# Designing a minibinder for nodulation protein L

The target is nodulation protein L from *Pelagibaculum spongiae*.

Target sequence: MHSAVKKMLSGKNYNCLDEQLSQLRLQCQKKMQLFNLVDITDSAMVKQNMRELVPNMAKNALINQPFYCSYGIHLLIGEESFINFNCTILDNAWVTIGSRCMLGPNVQIYTAAHDLDSELRAQGIEKALPVTIEDDVWIGGGAIILPGVKIGKRSVIGAGAVITKDIPADSRAVGNPAQVILQK

Starting binder sequence: MSEDKRSLLDNFEENADAYFDEEDREEFRRFIEELSEILDSPEGEKYSLSDVMNILVASFSSL

Co-folded model of the target and the binder:
Amino acid sequence: MHSAVKKMLSGKNYNCLDEQLSQLRLQCQKKMQLFNLVDITDSAMVKQNMRELVPNMAKNALINQPFYCSYGIHLLIGEESFINFNCTILDNAWVTIGSRCMLGPNVQIYTAAHDLDSELRAQGIEKALPVTIEDDVWIGGGAIILPGVKIGKRSVIGAGAVITKDIPADSRAVGNPAQVILQK
Amino acid sequence: MSEDKRSLLDNFEENADAYFDEEDREEFRRFIEELSEILDSPEGEKYSLSDVMNILVASFSSL
């Protein structure tokens, strides 16, 4: 018997109403509240609460409050990466942010989608597809990254872009749906 | 291996019960042990933290 967590992380259909998943999300909500409400002048506690919310982040990576995520434990952040204000990362599947990445404010990364069939959606059926942000990527503020997208290294995503497909390395992409406007 | 790499492996190993059912947990733990040995060797110096992250995430596709 496969756990709902294994189904969710492997891209299979899972039920978001599963009790184990609900408890993991509740644990994340508690840690998220602590991180977002901590006294900003207490830098040690800010760092501690940040690492408790996102345990798989490099020591020299930073997240500005407020920050929102669904699980926190499926988010990996490489060295020197920076996530600016008011970002949301739904890490129902793996979200990997490489090293030296910069995410502008109000960036949204979605891995989960409810089923398109309304009856299955009402029952809580979802799929989650991983998102990969490779090293040295800059994502402009307000961009939205859809499930299953891989953004290749050193690419630049324009502010407000909606990324619906993979972006090659060394590219600049803008718009909704985003189009590559410069490559190499 | 660097402290960030070790912490990442430790976190994944500690959370194996949350990620895998009983039959897959032992295989995953063996994989982590093998990866740790490689990362502690001179050969392991070529792997960046991002490489290790990608390796760990990919392991969920094979199990």

All structures and outcomes described here are predictions from computer models, and none has been checked by experiment.

## Step 1: V57→I

Binder V57, in helix 4, rests against target L76 and W94. What does V57→I do?

The replacement is predicted to be harmful, so the starting sequence remains the working design. No reliable pose emerges. Isoleucine's extra carbon may fit awkwardly in this version of the interface.

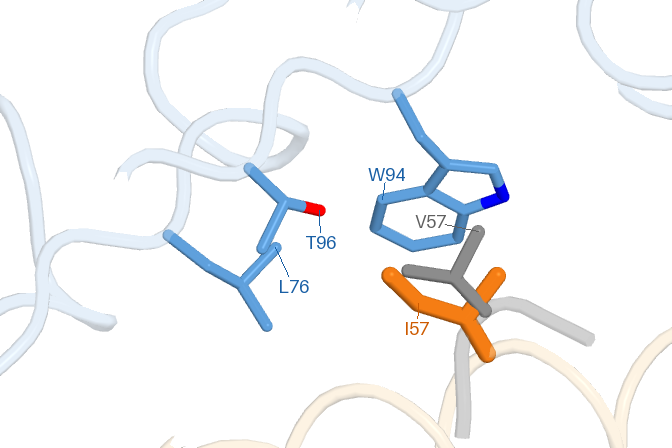
V57→I near target L76, W94 and T96, with the old side chain gray, the new one orange and target residues blue. Throughout, dashed lines are the polar contacts of just the one model drawn; the discussion ignores those that don't recur across predictions.

## Step 2: E3→D, L8→K, L63→E

Binder E3 forms a salt bridge with target K59, L8 lies against target N56 and L76, and L63 has a backbone hydrogen bond to target K6. How do E3→D, L8→K and L63→E fare together?

They are predicted to be very harmful and are dropped. The binder cannot be placed with confidence. Putting lysine's charge beside nonpolar target L76 is a plausible cause, though it is not isolated.

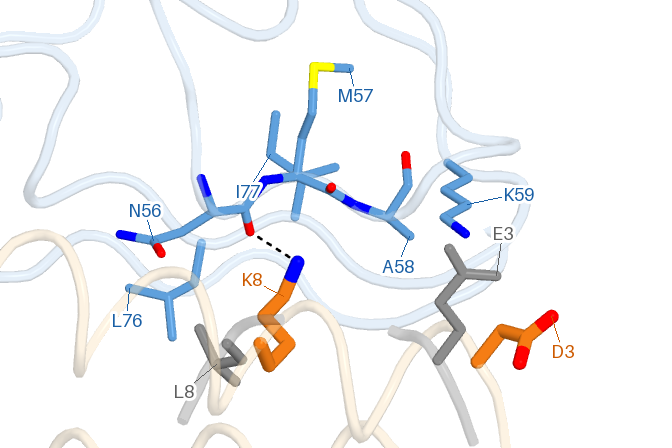
L8→K and E3→D, with target residues including N56, K59 and L76.

## Step 3: E3→K, F12→Y, V57→P

Binder E3 pairs with target K59, while F12 and V57 both contact target L76 and W94. What follows from E3→K, F12→Y and V57→P?

This set is predicted to be very harmful and leaves no dependable pose. Each change could contribute: lysine may repel target K59, tyrosine adds a polar hydroxyl, and proline tends to break helices.

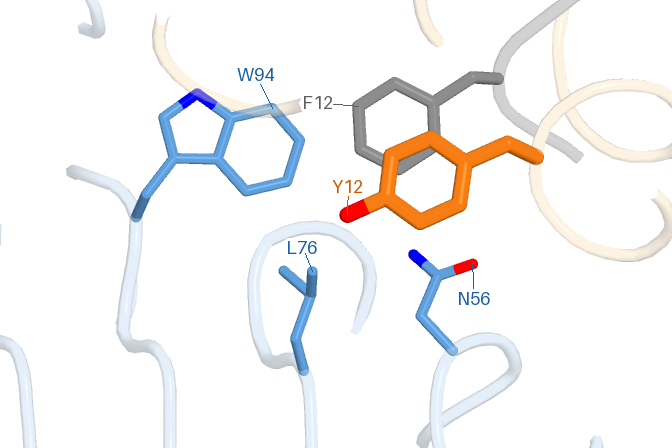
F12→Y beside target N56, L76 and W94.

## Step 4: E13→K

Binder E13, in helix 1, has no consistent contact with the target. Does reversing its charge with E13→K matter?

Yes, it is predicted to be very harmful, and E13 stays. The variant's placement is uncertain, and the contacts do not explain the loss.

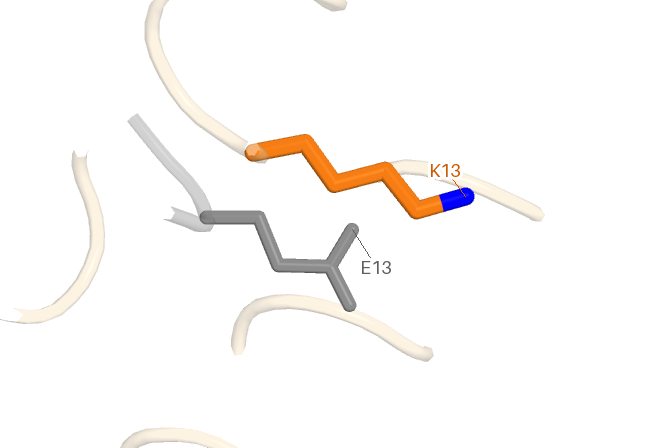
E13→K, with no target residue close enough to draw.

## Step 5: L63→P

The binder's terminal residue, L63, makes a backbone hydrogen bond to target K6. What is the effect of L63→P?

Proline is predicted to be harmless but no better, so it is not kept. It loses that bond and only grazes target K12, suggesting that the bond contributes little.

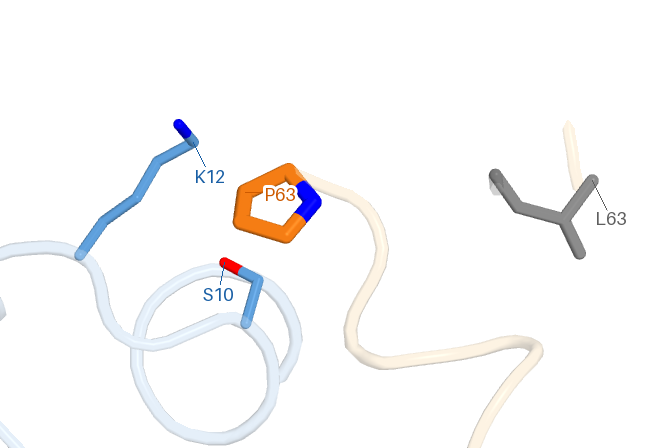
L63→P near target S10 and K12, with the old binder overlaid on the new pose.

## Step 6: F12→Y

Binder F12, in helix 1, sets its ring against target L76 and W94. What happens with F12→Y alone?

The added hydroxyl is predicted to be very harmful, and no trustworthy pose remains. It may be too polar or too bulky for this hydrophobic patch. This replacement could by itself account for step 3.

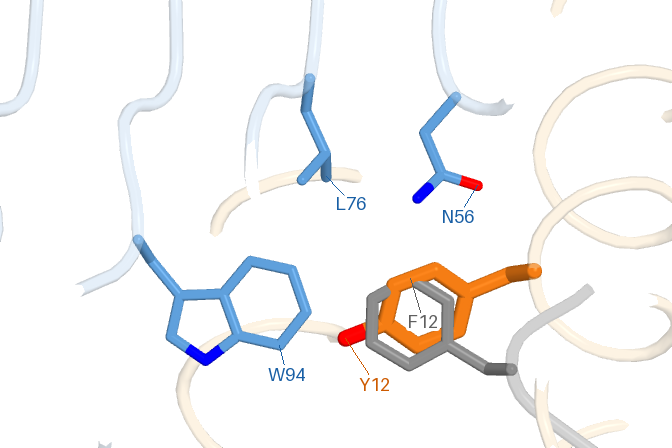
F12→Y with target N56, L76 and W94.

## Step 7: D4→R, L8→I, Y19→F

Binder D4 touches target A58 and hydrogen-bonds to the target K59 backbone, close to the like charge of target E79. Binder L8 meets target N56 and L76, and binder Y19 meets target L9 and W94. How do D4→R, L8→I and Y19→F turn out?

The combination is predicted to be very harmful and is discarded. Without a reliable pose, the reversed charge, altered branching and missing hydroxyl all remain possible causes.

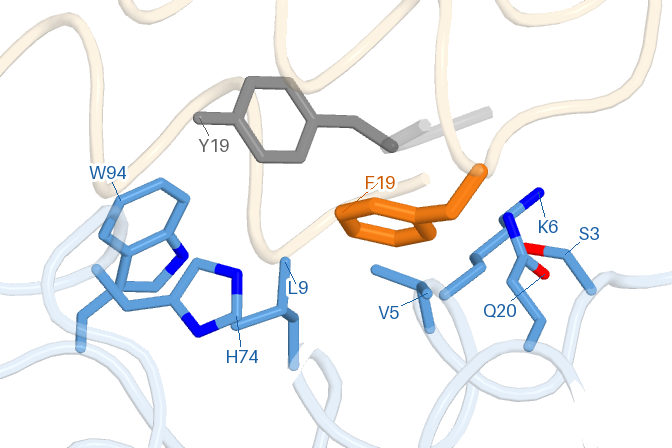
Y19→F overlaid on the earlier pose, among target residues including L9, H74 and W94.

## Step 8: S7→D

Binder S7, in helix 1, makes no lasting target contact. What does S7→D bring?

It is predicted to be helpful and enters the working design. D7 forms a salt bridge with target K59, binder D4 gains one too, and binder E3 now lies against the same lysine. A cluster of acidic side chains probably suits this positive charge.

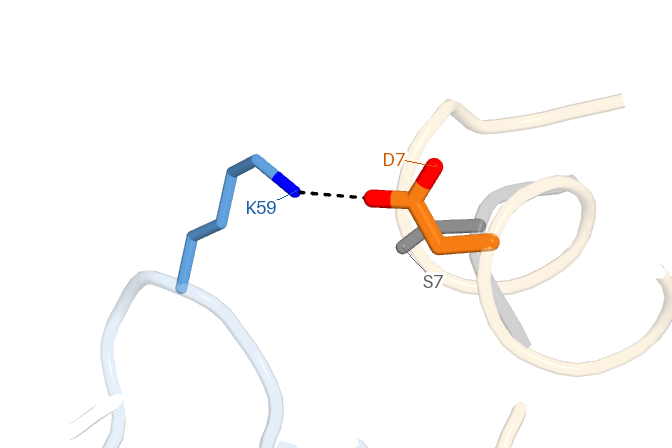
S7→D beside target K59.

## Step 9: N15→L

Binder N15, in helix 1, only brushes target I73 and W94. How does N15→L affect the design?

Leucine is predicted to be very helpful and is kept. L15 sits against target W94. Elsewhere, binder L49 gains contact with target G78, while binder Y19 loses a backbone hydrogen bond to target S3. A nonpolar side chain likely covers the tryptophan ring better than a polar amide does.

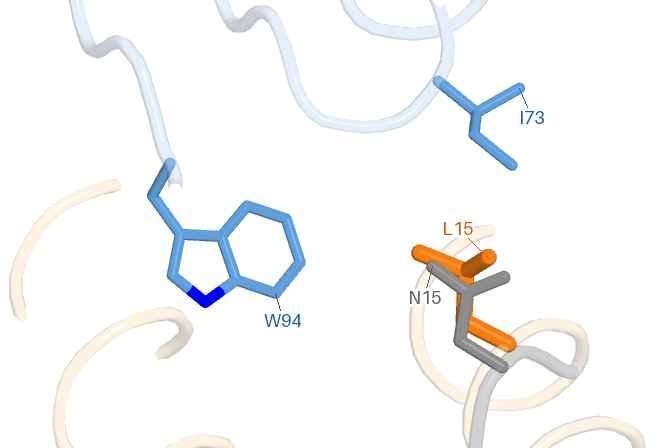
N15→L next to target I73 and W94.

## Step 10: D17→N, S50→T, N54→H

Binder D17 has no regular target partner. In helix 4, S50 hydrogen-bonds to target D135, and N54 just reaches target T96. What comes of D17→N, S50→T and N54→H?

Together they are predicted to be helpful, and all are carried forward. T50 keeps the bond to target D135 and adds packing against it. H54 rests on target T96 and hydrogen-bonds to target E134, while binder N17 remains unengaged. The helix 4 contacts probably explain the gain, although no replacement is tested separately.

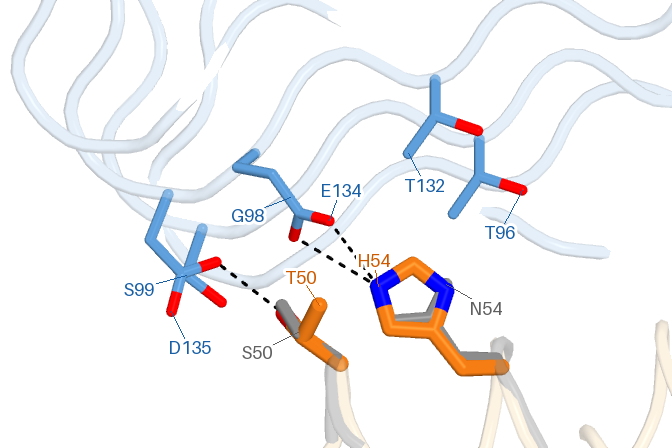
S50→T and N54→H, with target residues including T96, E134 and D135.

## Step 11: N11→D, L15→N, A18→Q

Binder N11 hydrogen-bonds to the target's N56 and P55 backbone. Binder L15 now covers target I73 and W94, and A18 grazes target Q20. What do N11→D, L15→N and A18→Q do?

The set is predicted to be very harmful and is rejected. D11 forms a salt bridge with target R51, N15 contacts target P55, and Q18 brushes target L24 and I73. Binder D4 trades target A58 and the K59 backbone for contact with acidic target E79. Helix 1 appears to shift, perhaps because it loses both N11's hydrogen bonds and L15's packing.

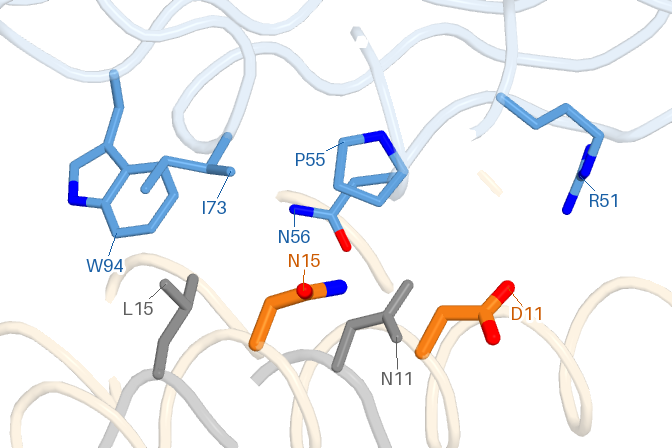
N11→D and L15→N with target R51, P55, N56, I73 and W94.

## Step 12: F12→R

Binder F12 still lies against target L76 and W94. How does F12→R fare?

Arginine is predicted to be very harmful here, leaving the binder without a dependable placement. As with tyrosine, a longer, more polar side chain seems ill suited to this patch.

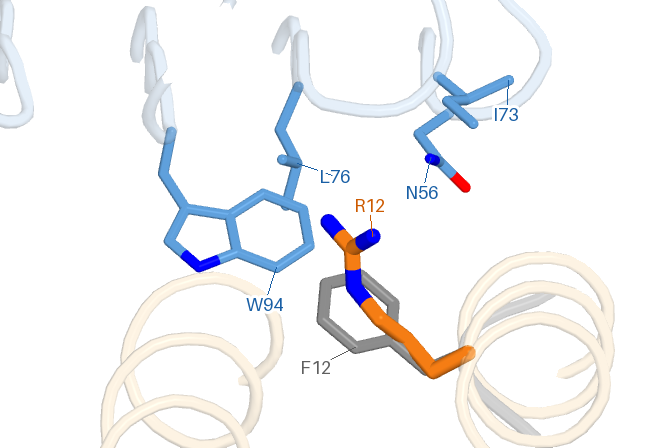
F12→R near target N56, I73, L76 and W94.

## Step 13: E34→R

Binder E34, in helix 2, has no persistent target contact. Does E34→R make a difference?

This reversal is predicted to be harmless, with no real gain, and E34 stays. R34 also finds no regular partner, which may explain the tolerance, although binder L15 loses its contact with target W94.

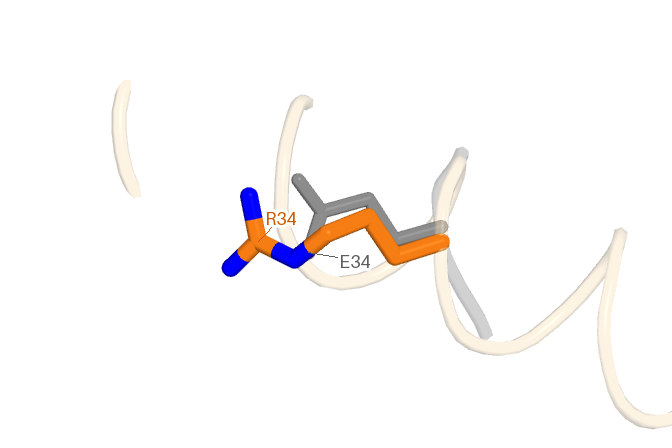
E34→R, with no target residue near enough to show.

## Step 14: F12→L, A18→H, Y19→V

Binder F12 contacts target L76 and W94, and A18 skims target Q20. Binder Y19 now nestles against target V5, L9 and L24 and hydrogen-bonds to target H74. What results from F12→L, A18→H and Y19→V?

These replacements are predicted to be very harmful, and no reliable pose is found. Removing both aromatic rings probably costs packing, and valine cannot supply tyrosine's side-chain hydrogen bond, but the individual effects are unresolved.

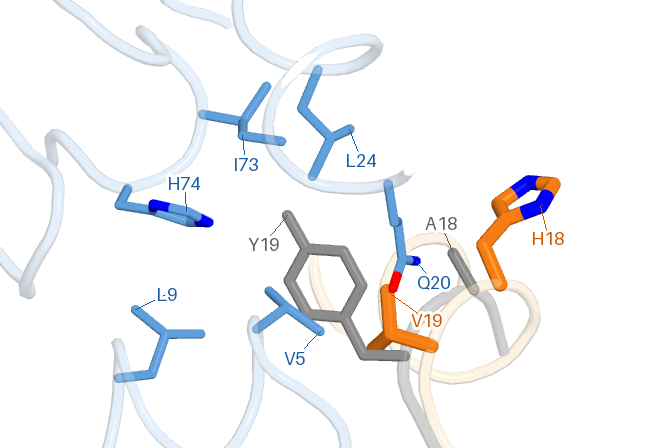
Y19→V and A18→H overlaid on the earlier pose, with target residues including V5, L9, Q20 and H74.

## Step 15: A18→M

Binder A18, in helix 1, makes only faint contact with target Q20. What does the longer side chain of A18→M do?

It is predicted to be neutral and is not adopted. M18 merely brushes target L24 and I73, probably too lightly to matter. Binder F20 gains contact with target M1, while binder D24 loses its salt bridge to target K6.

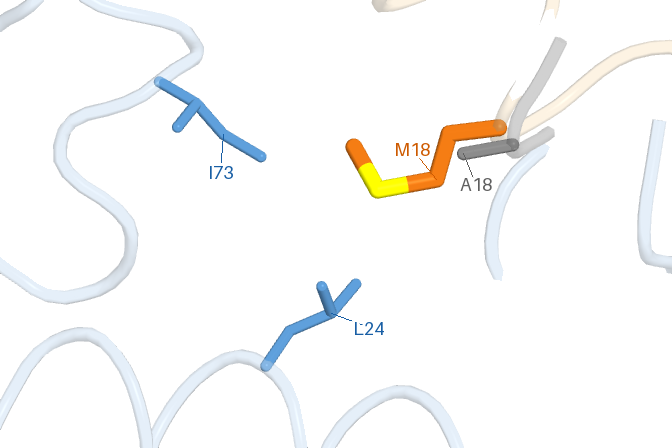
A18→M beside target L24 and I73.

## Step 16: A18→M, V57→I, A58→K

Binder A18 grazes target Q20, V57 rests on target L76 and W94, and binder A58 has no consistent partner. How do A18→M, V57→I and A58→K perform?

The trio is predicted to be harmless without improving matters, so the working design stands. I57 keeps valine's contacts, M18 touches the target only lightly, and K58 stays unengaged. Given step 1, tolerance of isoleucine seems to depend on the rest of the binder, whether the changes kept since then or the accompanying replacements.

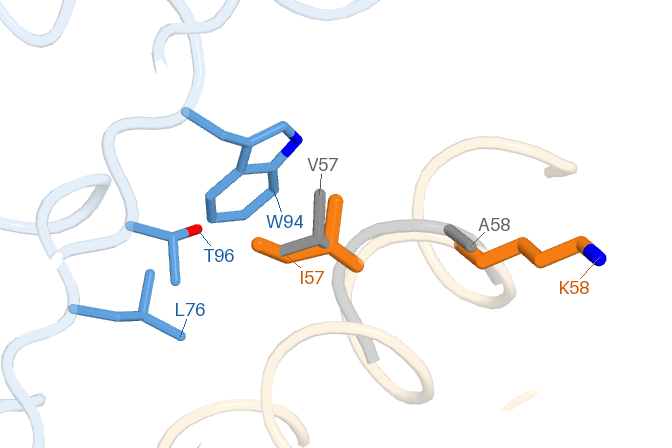
V57→I and A58→K with target L76, W94 and T96.

## Step 17: E3→D

Binder E3, in helix 1, lies against target K59. What happens when E3→D shortens it?

The change is predicted to be neutral, and E3 is retained. D3 scarcely reaches target K59, but binder D4 and D7 may be enough to engage it.

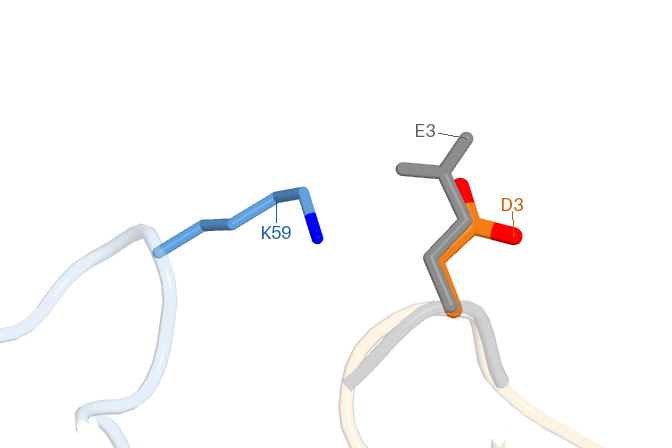
E3→D near target K59.

## What this target wants from a binder

The best design is the one reached in step 10, carrying S7→D, N15→L, D17→N, S50→T and N54→H. It is predicted to be far better than the start, and its interface is modelled with confidence.

Final binder sequence: MSEDKRDLLDNFEELANAYFDEEDREEFRRFIEELSEILDSPEGEKYSLTDVMHILVASFSSL

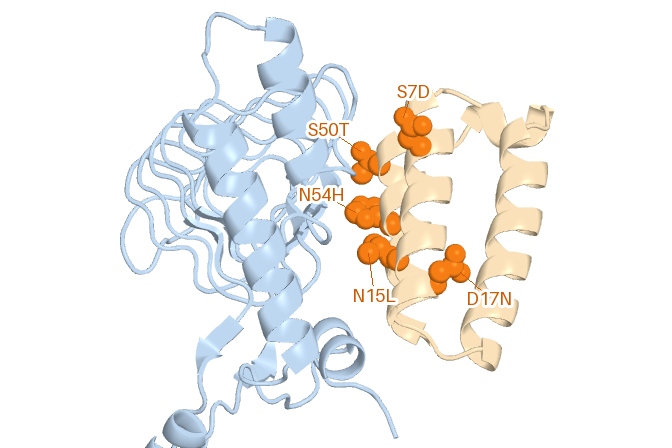
The final complex, with the target pale blue, the binder pale orange and side chains that differ from the start as orange spheres.

The predictions favor hydrophobic cover for target I73, L76 and W94, supplied by binder F12 and L15 in helix 1 and M53, V57 and F60 in helix 4. The clearest evidence supports phenylalanine at position 12 and leucine over asparagine at 15. Binder Y19 extends the packing to target V5, L9 and L24 and hydrogen-bonds to target H74.

Around this core, they favor matched polar partners: acidic binder D4 and D7 for target K59, and binder N11 for the target's N56 and P55 backbone. Binder T50 and H54, introduced together, combine packing with hydrogen bonds to target D135 and E134, respectively.

The predictions argue against tyrosine or arginine at binder position 12 and, for unclear reasons, lysine at 13. Lysine at 8, proline at 57 and replacements of D4, N11 or Y19 look risky, though they appear only in combinations. Isoleucine at 57 depends on context, while E3→D, A18→M, E34→R and L63→P are tolerated without predicted benefit.